# Designing a minibinder for an archaeal MoaD/ThiS family protein

A binder that covers polar groups must repay them for the water they lose, while still fitting closely against any greasy side chains nearby. This site on a MoaD/ThiS family protein from Theionarchaea archaeon posed both demands, mixing charges and amides with aromatic and aliphatic residues, many of them in loops. All structures and binding outcomes here were computed, not measured.

Target sequence: MSDTITLDFPFSVIGVNKSAKSQISLDGTISTVEDLFRHLSTIHEKMVRYFFDEKGEWNSIFNIFINKKSILDLNGEKTVLHPGDVVTVLFPYSGG

Starting binder, 89 residues: GMDEIREFLKSLSPRERRRVLYGMRGIIYQIKKYKAKGISREERKERFRKFEEMIPPPLRKFMEALLSDEMDKYLKEAEEIVKEFEAEQ

Modelled complex:
């Protein structure tokens, strides 16, 4: 059992040369989808504009799924993450 | 006004249609959040400006309609369209 989630994110779409799949550690500061992407944005500054507005509030263009279920069918960006979750991020139209 | 997005959805494969429908739901979700927070129409437009060059024309026009001074009318229409196409599976 691992305290990680799997992230499947199209880094090439945002101009980052990085493998789409990676493991992210759920430490005490990452509880929700919003927490996850706020954390990732400190590592990959280019992500900020895709997930947060100029005031730092959530506003994402991407479709986000946890274990193939859209967060829009769960609790949106406040959806809680658990170890072993697979977080998949897709653009809302063709090309992905 | 929402004829263009309706025709666009009809032109897509089932898989592509699902992705666009989730995109539409995401825009609706965010517009409703900003409305509930009392964010002005002018400010909502500014916060969505970054997406204008990222999405295809039919989805851009859909978004622009929801950012207009007829937002409540178009939100109702947008939700009806989403329900219509989700029911068709």

The binder met the target mainly through its second and third helices and the loop after them. Each trial changed several binder residues in the working design, the best so far, so no mutation could take sole credit or blame.

## Trial 1: Tyr29→Arg, Arg47→Thr, Phe48→Gln

Placing arginine at Tyr29, threonine at Arg47 and glutamine at Phe48 was predicted to make binding far weaker. No reliable pose emerged. In helix 2, Tyr29 had packed against the target's Leu72 and hydrogen-bonded to Glu77. In helix 3, Arg47 had formed salt bridges with target Asp53 and Glu57, which neutral threonine could not replace. The starting binder remained the working design.

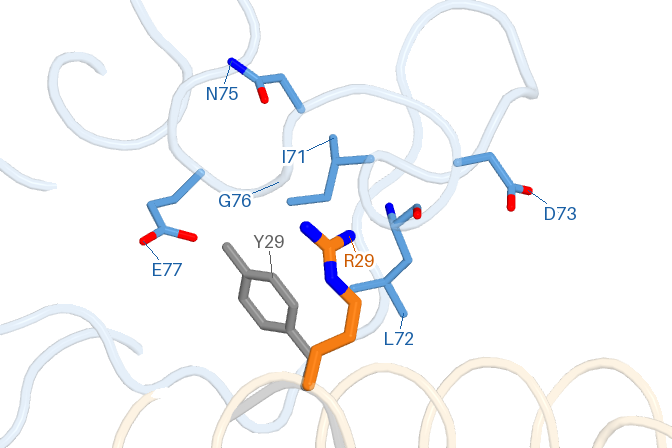
Arginine in place of Tyr29, overlaid on the earlier pose near target Leu72 and Glu77, with the old side chain gray, the new orange and the target blue. In every panel, a dashed line is a polar contact in that particular model; the discussion ignores those that don't recur across predictions.

## Trial 2: Lys33→Phe, Lys50→Ile, Phe51→Met

Phenylalanine in place of Lys33, isoleucine in place of Lys50 and methionine in place of Phe51 appeared severely detrimental to predicted binding. Again the pose was uncertain. Lys33 had paired with the target's Glu77, Lys50 had hydrogen-bonded to its backbone, and Phe51 had rested on its Asn59, Ser60 and Ile61. Replacing the lysines with hydrocarbon plausibly left polar partners unsatisfied.

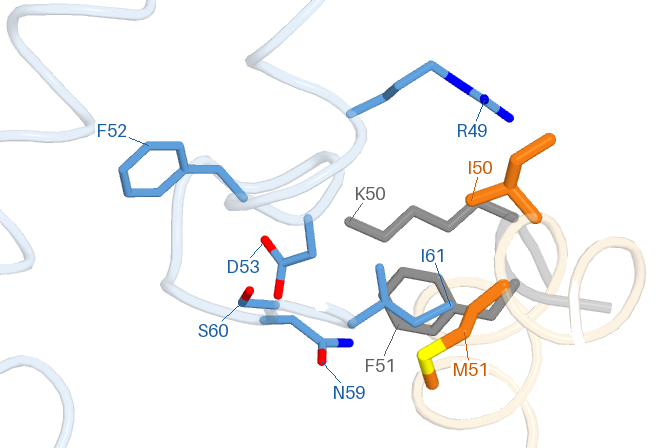
Isoleucine at 50 and methionine at 51, overlaid on the earlier pose near target Arg49 and Asn59 to Ile61.

## Trial 3: Gly26→Thr, Ile55→Leu, Pro56→Ala

With threonine in place of Gly26, leucine in place of Ile55 and alanine in place of Pro56, the binder was predicted to hold on more tightly. Gly26 had only grazed the target, whereas threonine packed against its Ile61, perhaps filling empty space. In the loop, Leu55 kept target Ile61 but gave up Tyr93, which Ala56 still touched. All three mutations entered the working design.

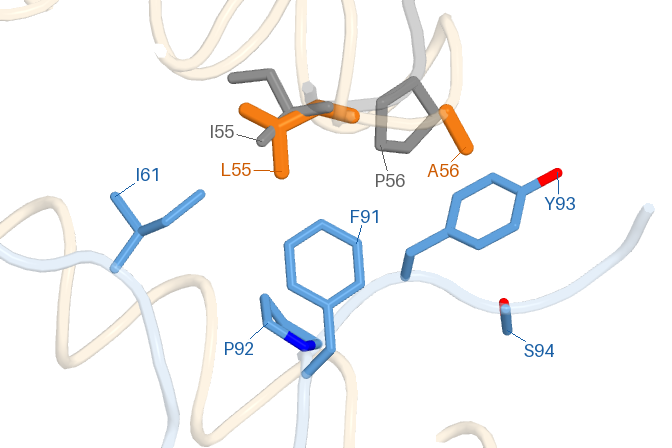
Leucine at 55 and alanine at 56 beside target Ile61, Pro92 and Tyr93.

## Trial 4: Tyr34→His, Arg47→Gly, Met54→Gln

Under histidine in place of Tyr34, glycine in place of Arg47 and glutamine in place of Met54, predicted affinity fell. Histidine lost the hydrogen bonds to the target's Asp53 and Asn59, and glycine lost the Asp53 salt bridge. Met54, in helix 3, had lain against target Tyr50, Phe62 and Phe91. Polar glutamine kept only Phe91, and its new backbone bond to Gly95 apparently did not compensate.

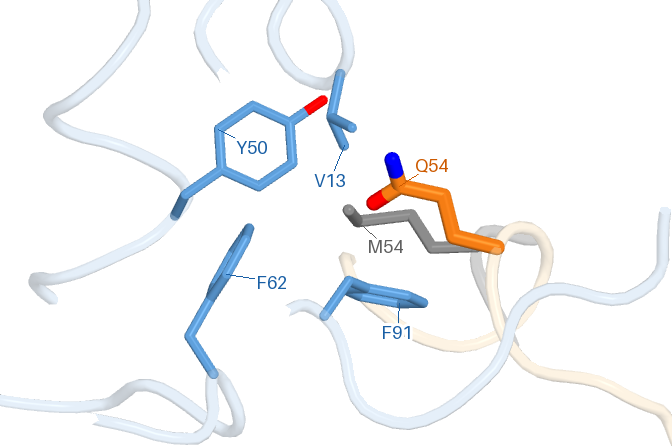
Glutamine at 54 near target Tyr50, Phe62 and Phe91.

## Trial 5: Phe8→Leu, Arg19→Met, Phe48→Val

According to the prediction, leucine in place of Phe8, methionine in place of Arg19 and valine in place of Phe48 made the binder worse at holding the target. Leu8 reached the target's Tyr93 and Met19 its Phe65, while position 48 stayed marginal. Methionine, however, could not donate arginine's hydrogen bond to the target's Phe91 backbone, which may have outweighed the added packing.

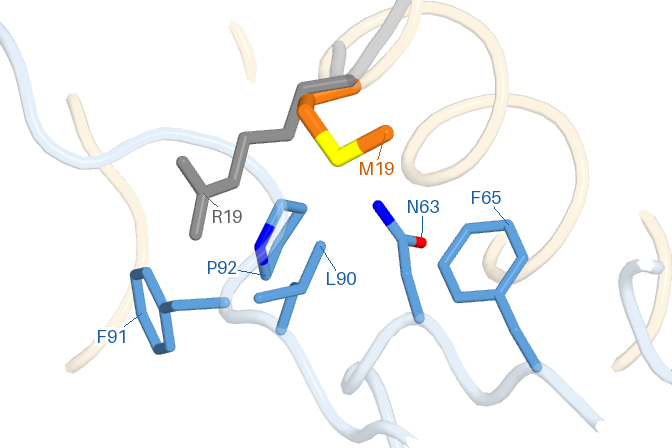
Methionine at 19 near target Phe65, Leu90 and Phe91.

## Trial 6: Glu43→Gln, Phe51→Trp, Ala56→Gly

The predicted bottom line on glutamine in place of Glu43, tryptophan in place of Phe51 and glycine in place of Ala56 was essentially unchanged binding. Position 43 made no lasting contact either way. Tryptophan kept much of phenylalanine's packing, hydrogen-bonded to the target's Asn59 and reached its Phe62, which binder Met54 relinquished. Gly56 traded packing on target Tyr93 for a backbone bond. These exchanges seemed to balance, and none was kept.

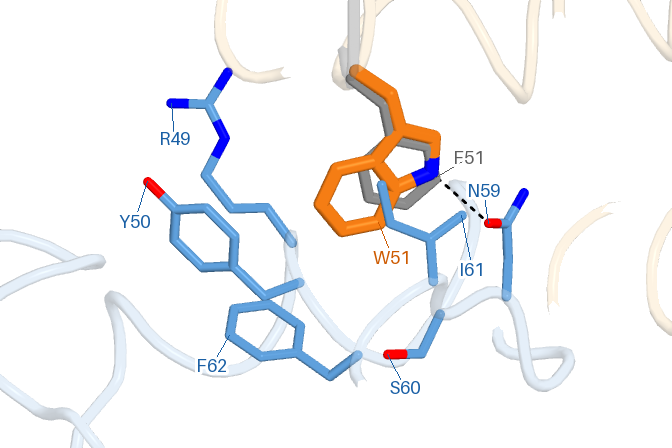
Tryptophan at 51 beside target Tyr50 and Asn59 to Phe62.

## Trial 7: Arg19→Gln, Gln30→Leu, Met54→Ile

Introducing glutamine in place of Arg19, leucine in place of Gln30 and isoleucine in place of Met54 was expected to weaken binding. The shorter Gln19 lost the target's Leu90 and the Phe91 backbone. Leu30, with no polar tip, lost the hydrogen bond to the target's Trp58 backbone and only brushed that loop. Ile54 exchanged target Phe62 for Ile61.

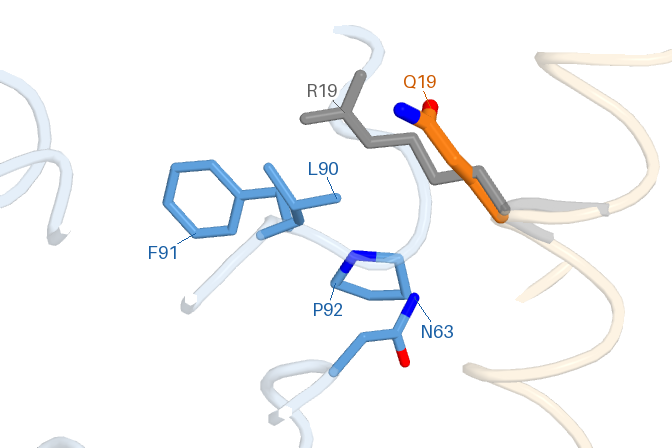
Glutamine at 19 near target Asn63, Leu90 and Phe91.

## Trial 8: Thr26→Phe, Lys37→Arg, Leu59→Trp

Phenylalanine in place of Thr26, arginine in place of Lys37 and tryptophan in place of Leu59 appeared strongly detrimental in the prediction, which found no dependable pose. Arginine preserved the charge that had paired with the target's Glu57. Crowding was a likelier cause, since large rings arrived where Thr26 had met target Ile61 and where Leu59, in helix 4, had met target Pro92.

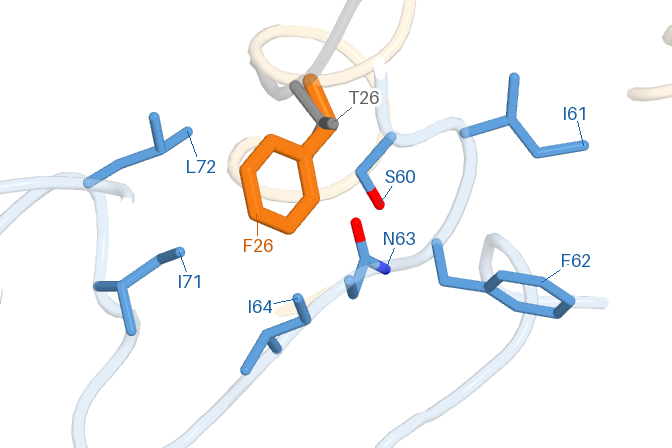
Phenylalanine at 26 near target Ile61, Asn63 and Leu72.

## Trial 9: Glu16→Lys, Tyr22→Asp, Gly23→Ser

Given lysine in place of Glu16, aspartate in place of Tyr22 and serine in place of Gly23, the binder was predicted to grip more tightly than the working design. Lys16 packed against the target's Tyr93, where glutamate had made no stable contact. Asp22 kept target Phe65, gave up Ser70 and made a backbone hydrogen bond to Asn63. Ser23 bonded to both Asn63 and the Tyr93 backbone of the target, suggesting that a small hydroxyl suited this spot. These helix 2 mutations were all carried forward.

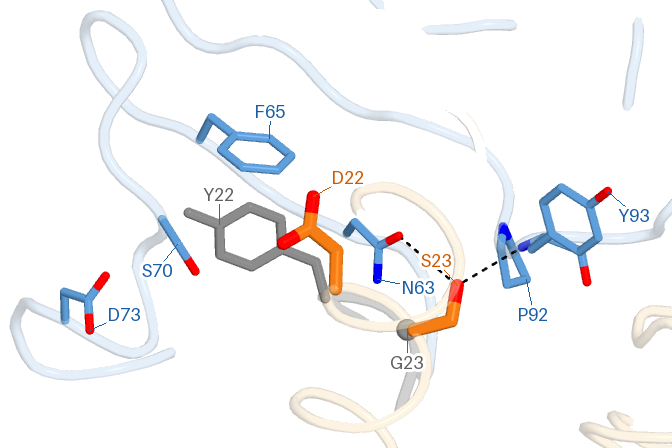
Aspartate at 22 and serine at 23 near target Asn63, Phe65 and Tyr93.

## Trial 10: Lys16→Gly, Ile27→Leu, Leu59→Ile

Under glycine in place of Lys16, leucine in place of Ile27 and isoleucine in place of Leu59, computed affinity declined. Ile59 still touched the target's Tyr93, but Gly16 had no side chain to lay against that ring. Leu27 nearly lost target Ile61, a hint that branching mattered even between isomers.

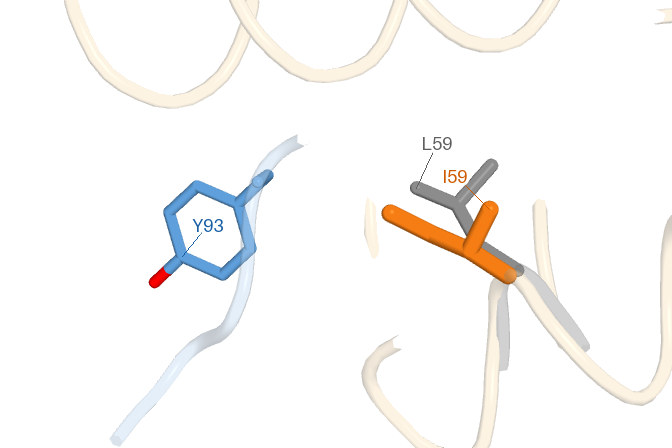
Isoleucine at 59 beside target Tyr93.

## Trial 11: Tyr29→Arg, Lys33→Asn, Phe51→Ser

The prediction had arginine in place of Tyr29, asparagine in place of Lys33 and serine in place of Phe51 making the binder much worse at holding on. Arg29 formed a salt bridge with the target's Glu77, but Asn33 lost one, so the charge pair merely moved. Serine vacated most of phenylalanine's footprint on target Asn59 to Ile61, probably a costly gap.

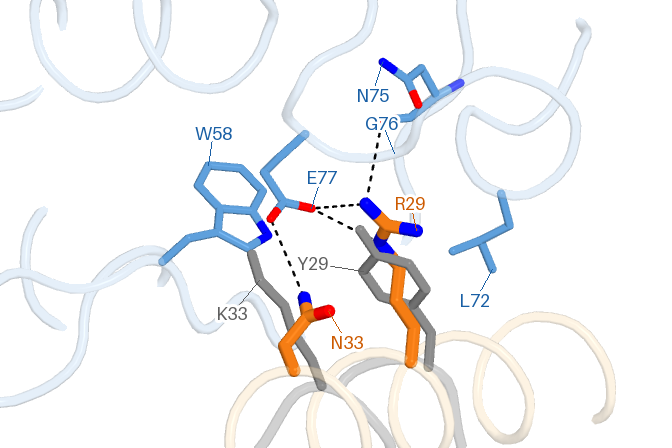
Arginine at 29 and asparagine at 33 near target Leu72 and Glu77.

## Trial 12: Gln30→Leu, Lys33→Arg, Ala56→His

For leucine in place of Gln30, arginine in place of Lys33 and histidine in place of Ala56, the predicted result was poorer binding. Arg33 preserved the salt bridge to the target's Glu77, and His56 extended its packing to target Gly95. The clearest loss was at 30, where leucine could not hydrogen-bond to the backbone of target Trp58 and Ser60.

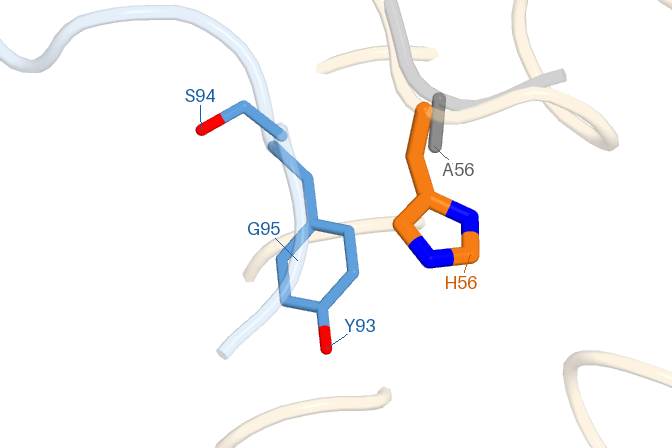
Histidine at 56 beside target Tyr93, Ser94 and Gly95.

## Trial 13: Leu12→Ala, Ile27→Gln, Gln30→Arg

Putting alanine in place of Leu12, glutamine in place of Ile27 and arginine in place of Gln30 was expected to weaken binding greatly. Leu12 had been peripheral. Gln27 largely withdrew from the target's Ile61, as did binder Thr26. Arg30 touched that isoleucine and bonded to target Asn59 but abandoned glutamine's backbone partners, so polarity alone seemed insufficient there.

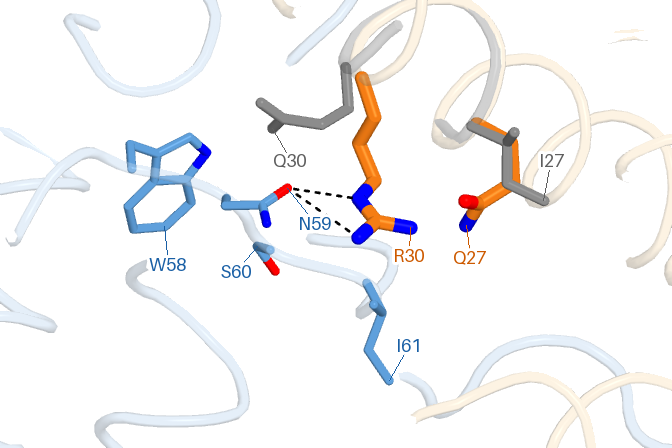
Arginine at 30 and glutamine at 27 along target Trp58 to Ile61.

## Trial 14: Arg25→Gln, Phe51→Ile, Met54→Arg

Glutamine in place of Arg25, isoleucine in place of Phe51 and arginine in place of Met54 appeared highly damaging to modelled binding. Gln25 lost the salt bridge to the target's Asp73, and Ile51 left target Asn59 and Ser60. Arg54 reached target Val13 but gave up Tyr50, Phe62 and Pro92, as though its charge fitted that nonpolar patch poorly.

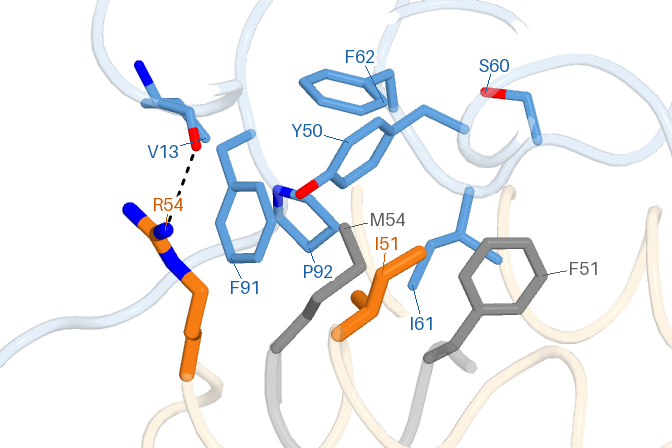
Arginine at 54 and isoleucine at 51 near target Val13, Tyr50, Ile61 and Phe91.

## Trial 15: Arg19→Trp, Met54→Lys, Leu55→Phe

With tryptophan in place of Arg19, lysine in place of Met54 and phenylalanine in place of Leu55, the predicted hold was looser. Trp19 retained the bond to the target's Phe91 backbone, and Phe55 kept leucine's partners. Suspicion therefore fell on Lys54, which hydrogen-bonded to target Tyr50 but lost Phe62, Phe91 and Pro92.

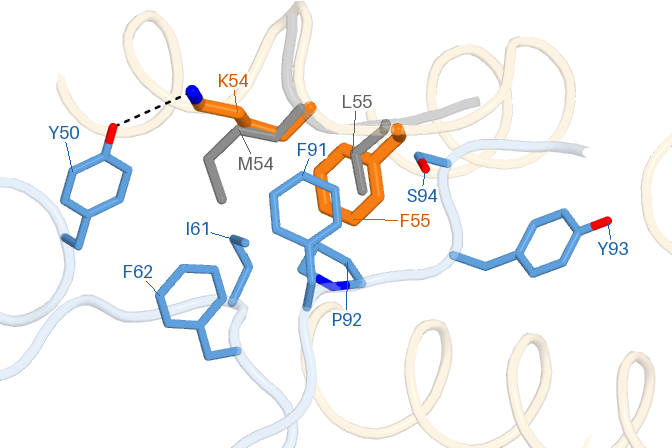
Lysine at 54 and phenylalanine at 55 near target Tyr50, Ile61 and Pro92.

## Trial 16: Phe8→Tyr, Met54→Phe, Leu59→Ala

Under tyrosine in place of Phe8, phenylalanine in place of Met54 and alanine in place of Leu59, predicted affinity dropped. Tyr8 stayed against the target's Tyr93, but Ala59 no longer reached it. Phe54 kept methionine's aromatic partners yet lost target Pro92, perhaps because a rigid ring adapted less readily than a flexible chain.

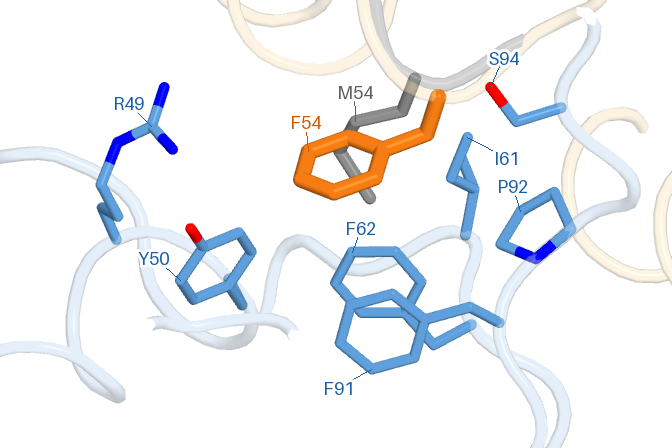
Phenylalanine at 54 among target Tyr50, Phe62, Phe91 and Pro92.

## Trial 17: Lys16→Asn, Asp22→Ser, Gln30→Phe

According to the prediction, asparagine in place of Lys16, serine in place of Asp22 and phenylalanine in place of Gln30 left the binder far worse at holding the target. Asn16 still touched the target's Tyr93, while Ser22 lost its Phe65 and the Asn63 bond. Phe30 covered target Trp58 to Ser60 without hydrogen-bonding, possibly burying unpartnered backbone groups. Nearby, binder Tyr34 lost its bond to target Asp53.

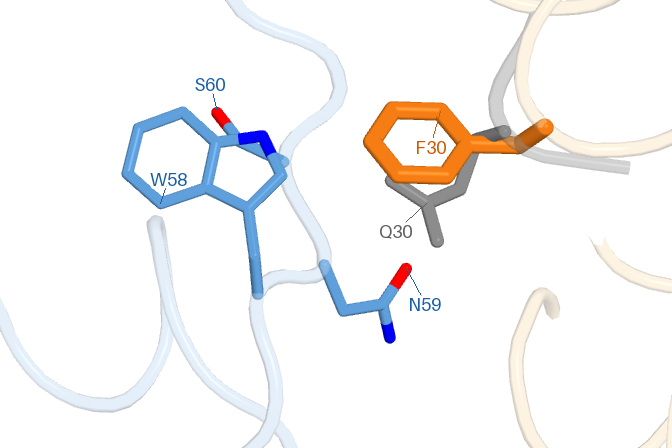
Phenylalanine at 30 against target Trp58, Asn59 and Ser60.

## The resulting design

The best design came from trial 9 and carried Lys16, Asp22, Ser23, Thr26, Leu55 and Ala56. It had a confidently modelled interface and was predicted to bind better than the starting binder.

Final sequence: GMDEIREFLKSLSPRKRRRVLDSMRTIIYQIKKYKAKGISREERKERFRKFEEMLAPPLRKFMEALLSDEMDKYLKEAEEIVKEFEAEQ

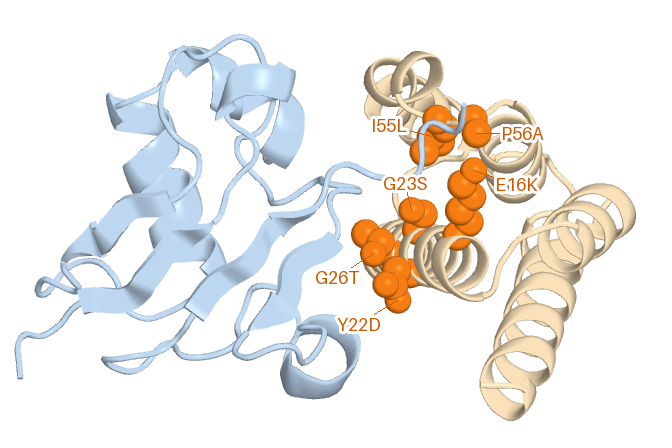
The final complex, with the target pale blue, the binder pale orange and side chains that differ from the start as orange spheres.

## What the target wants from a binder

The predictions favored close nonpolar packing around the target's Ile61, supplied by binder Thr26, Ile27, Phe51 and Leu55, with tryptophan apparently tolerated at 51. They favored flexible, uncharged Met54 against target Tyr50, Phe62, Phe91 and Pro92, and side chains long enough at binder positions 16 and 59 to reach target Tyr93.

Around that packing, they favored well-placed hydrogen bonds. Binder Ser23 and Thr26 engaged target Asn63, Gln30 and Arg19 satisfied the target's backbone, and Tyr29 and Tyr34 bonded to target Glu77 and Asp53. Positive charges at binder positions 25, 33, 37 and 47 met target Asp73, Glu77, Glu57 and Asp53, respectively.

Although the mutations were never tested singly, the predictions argued against replacing Gln30 or Met54, removing those positive charges, putting a large ring at 26, or losing the aromatic ring at 51.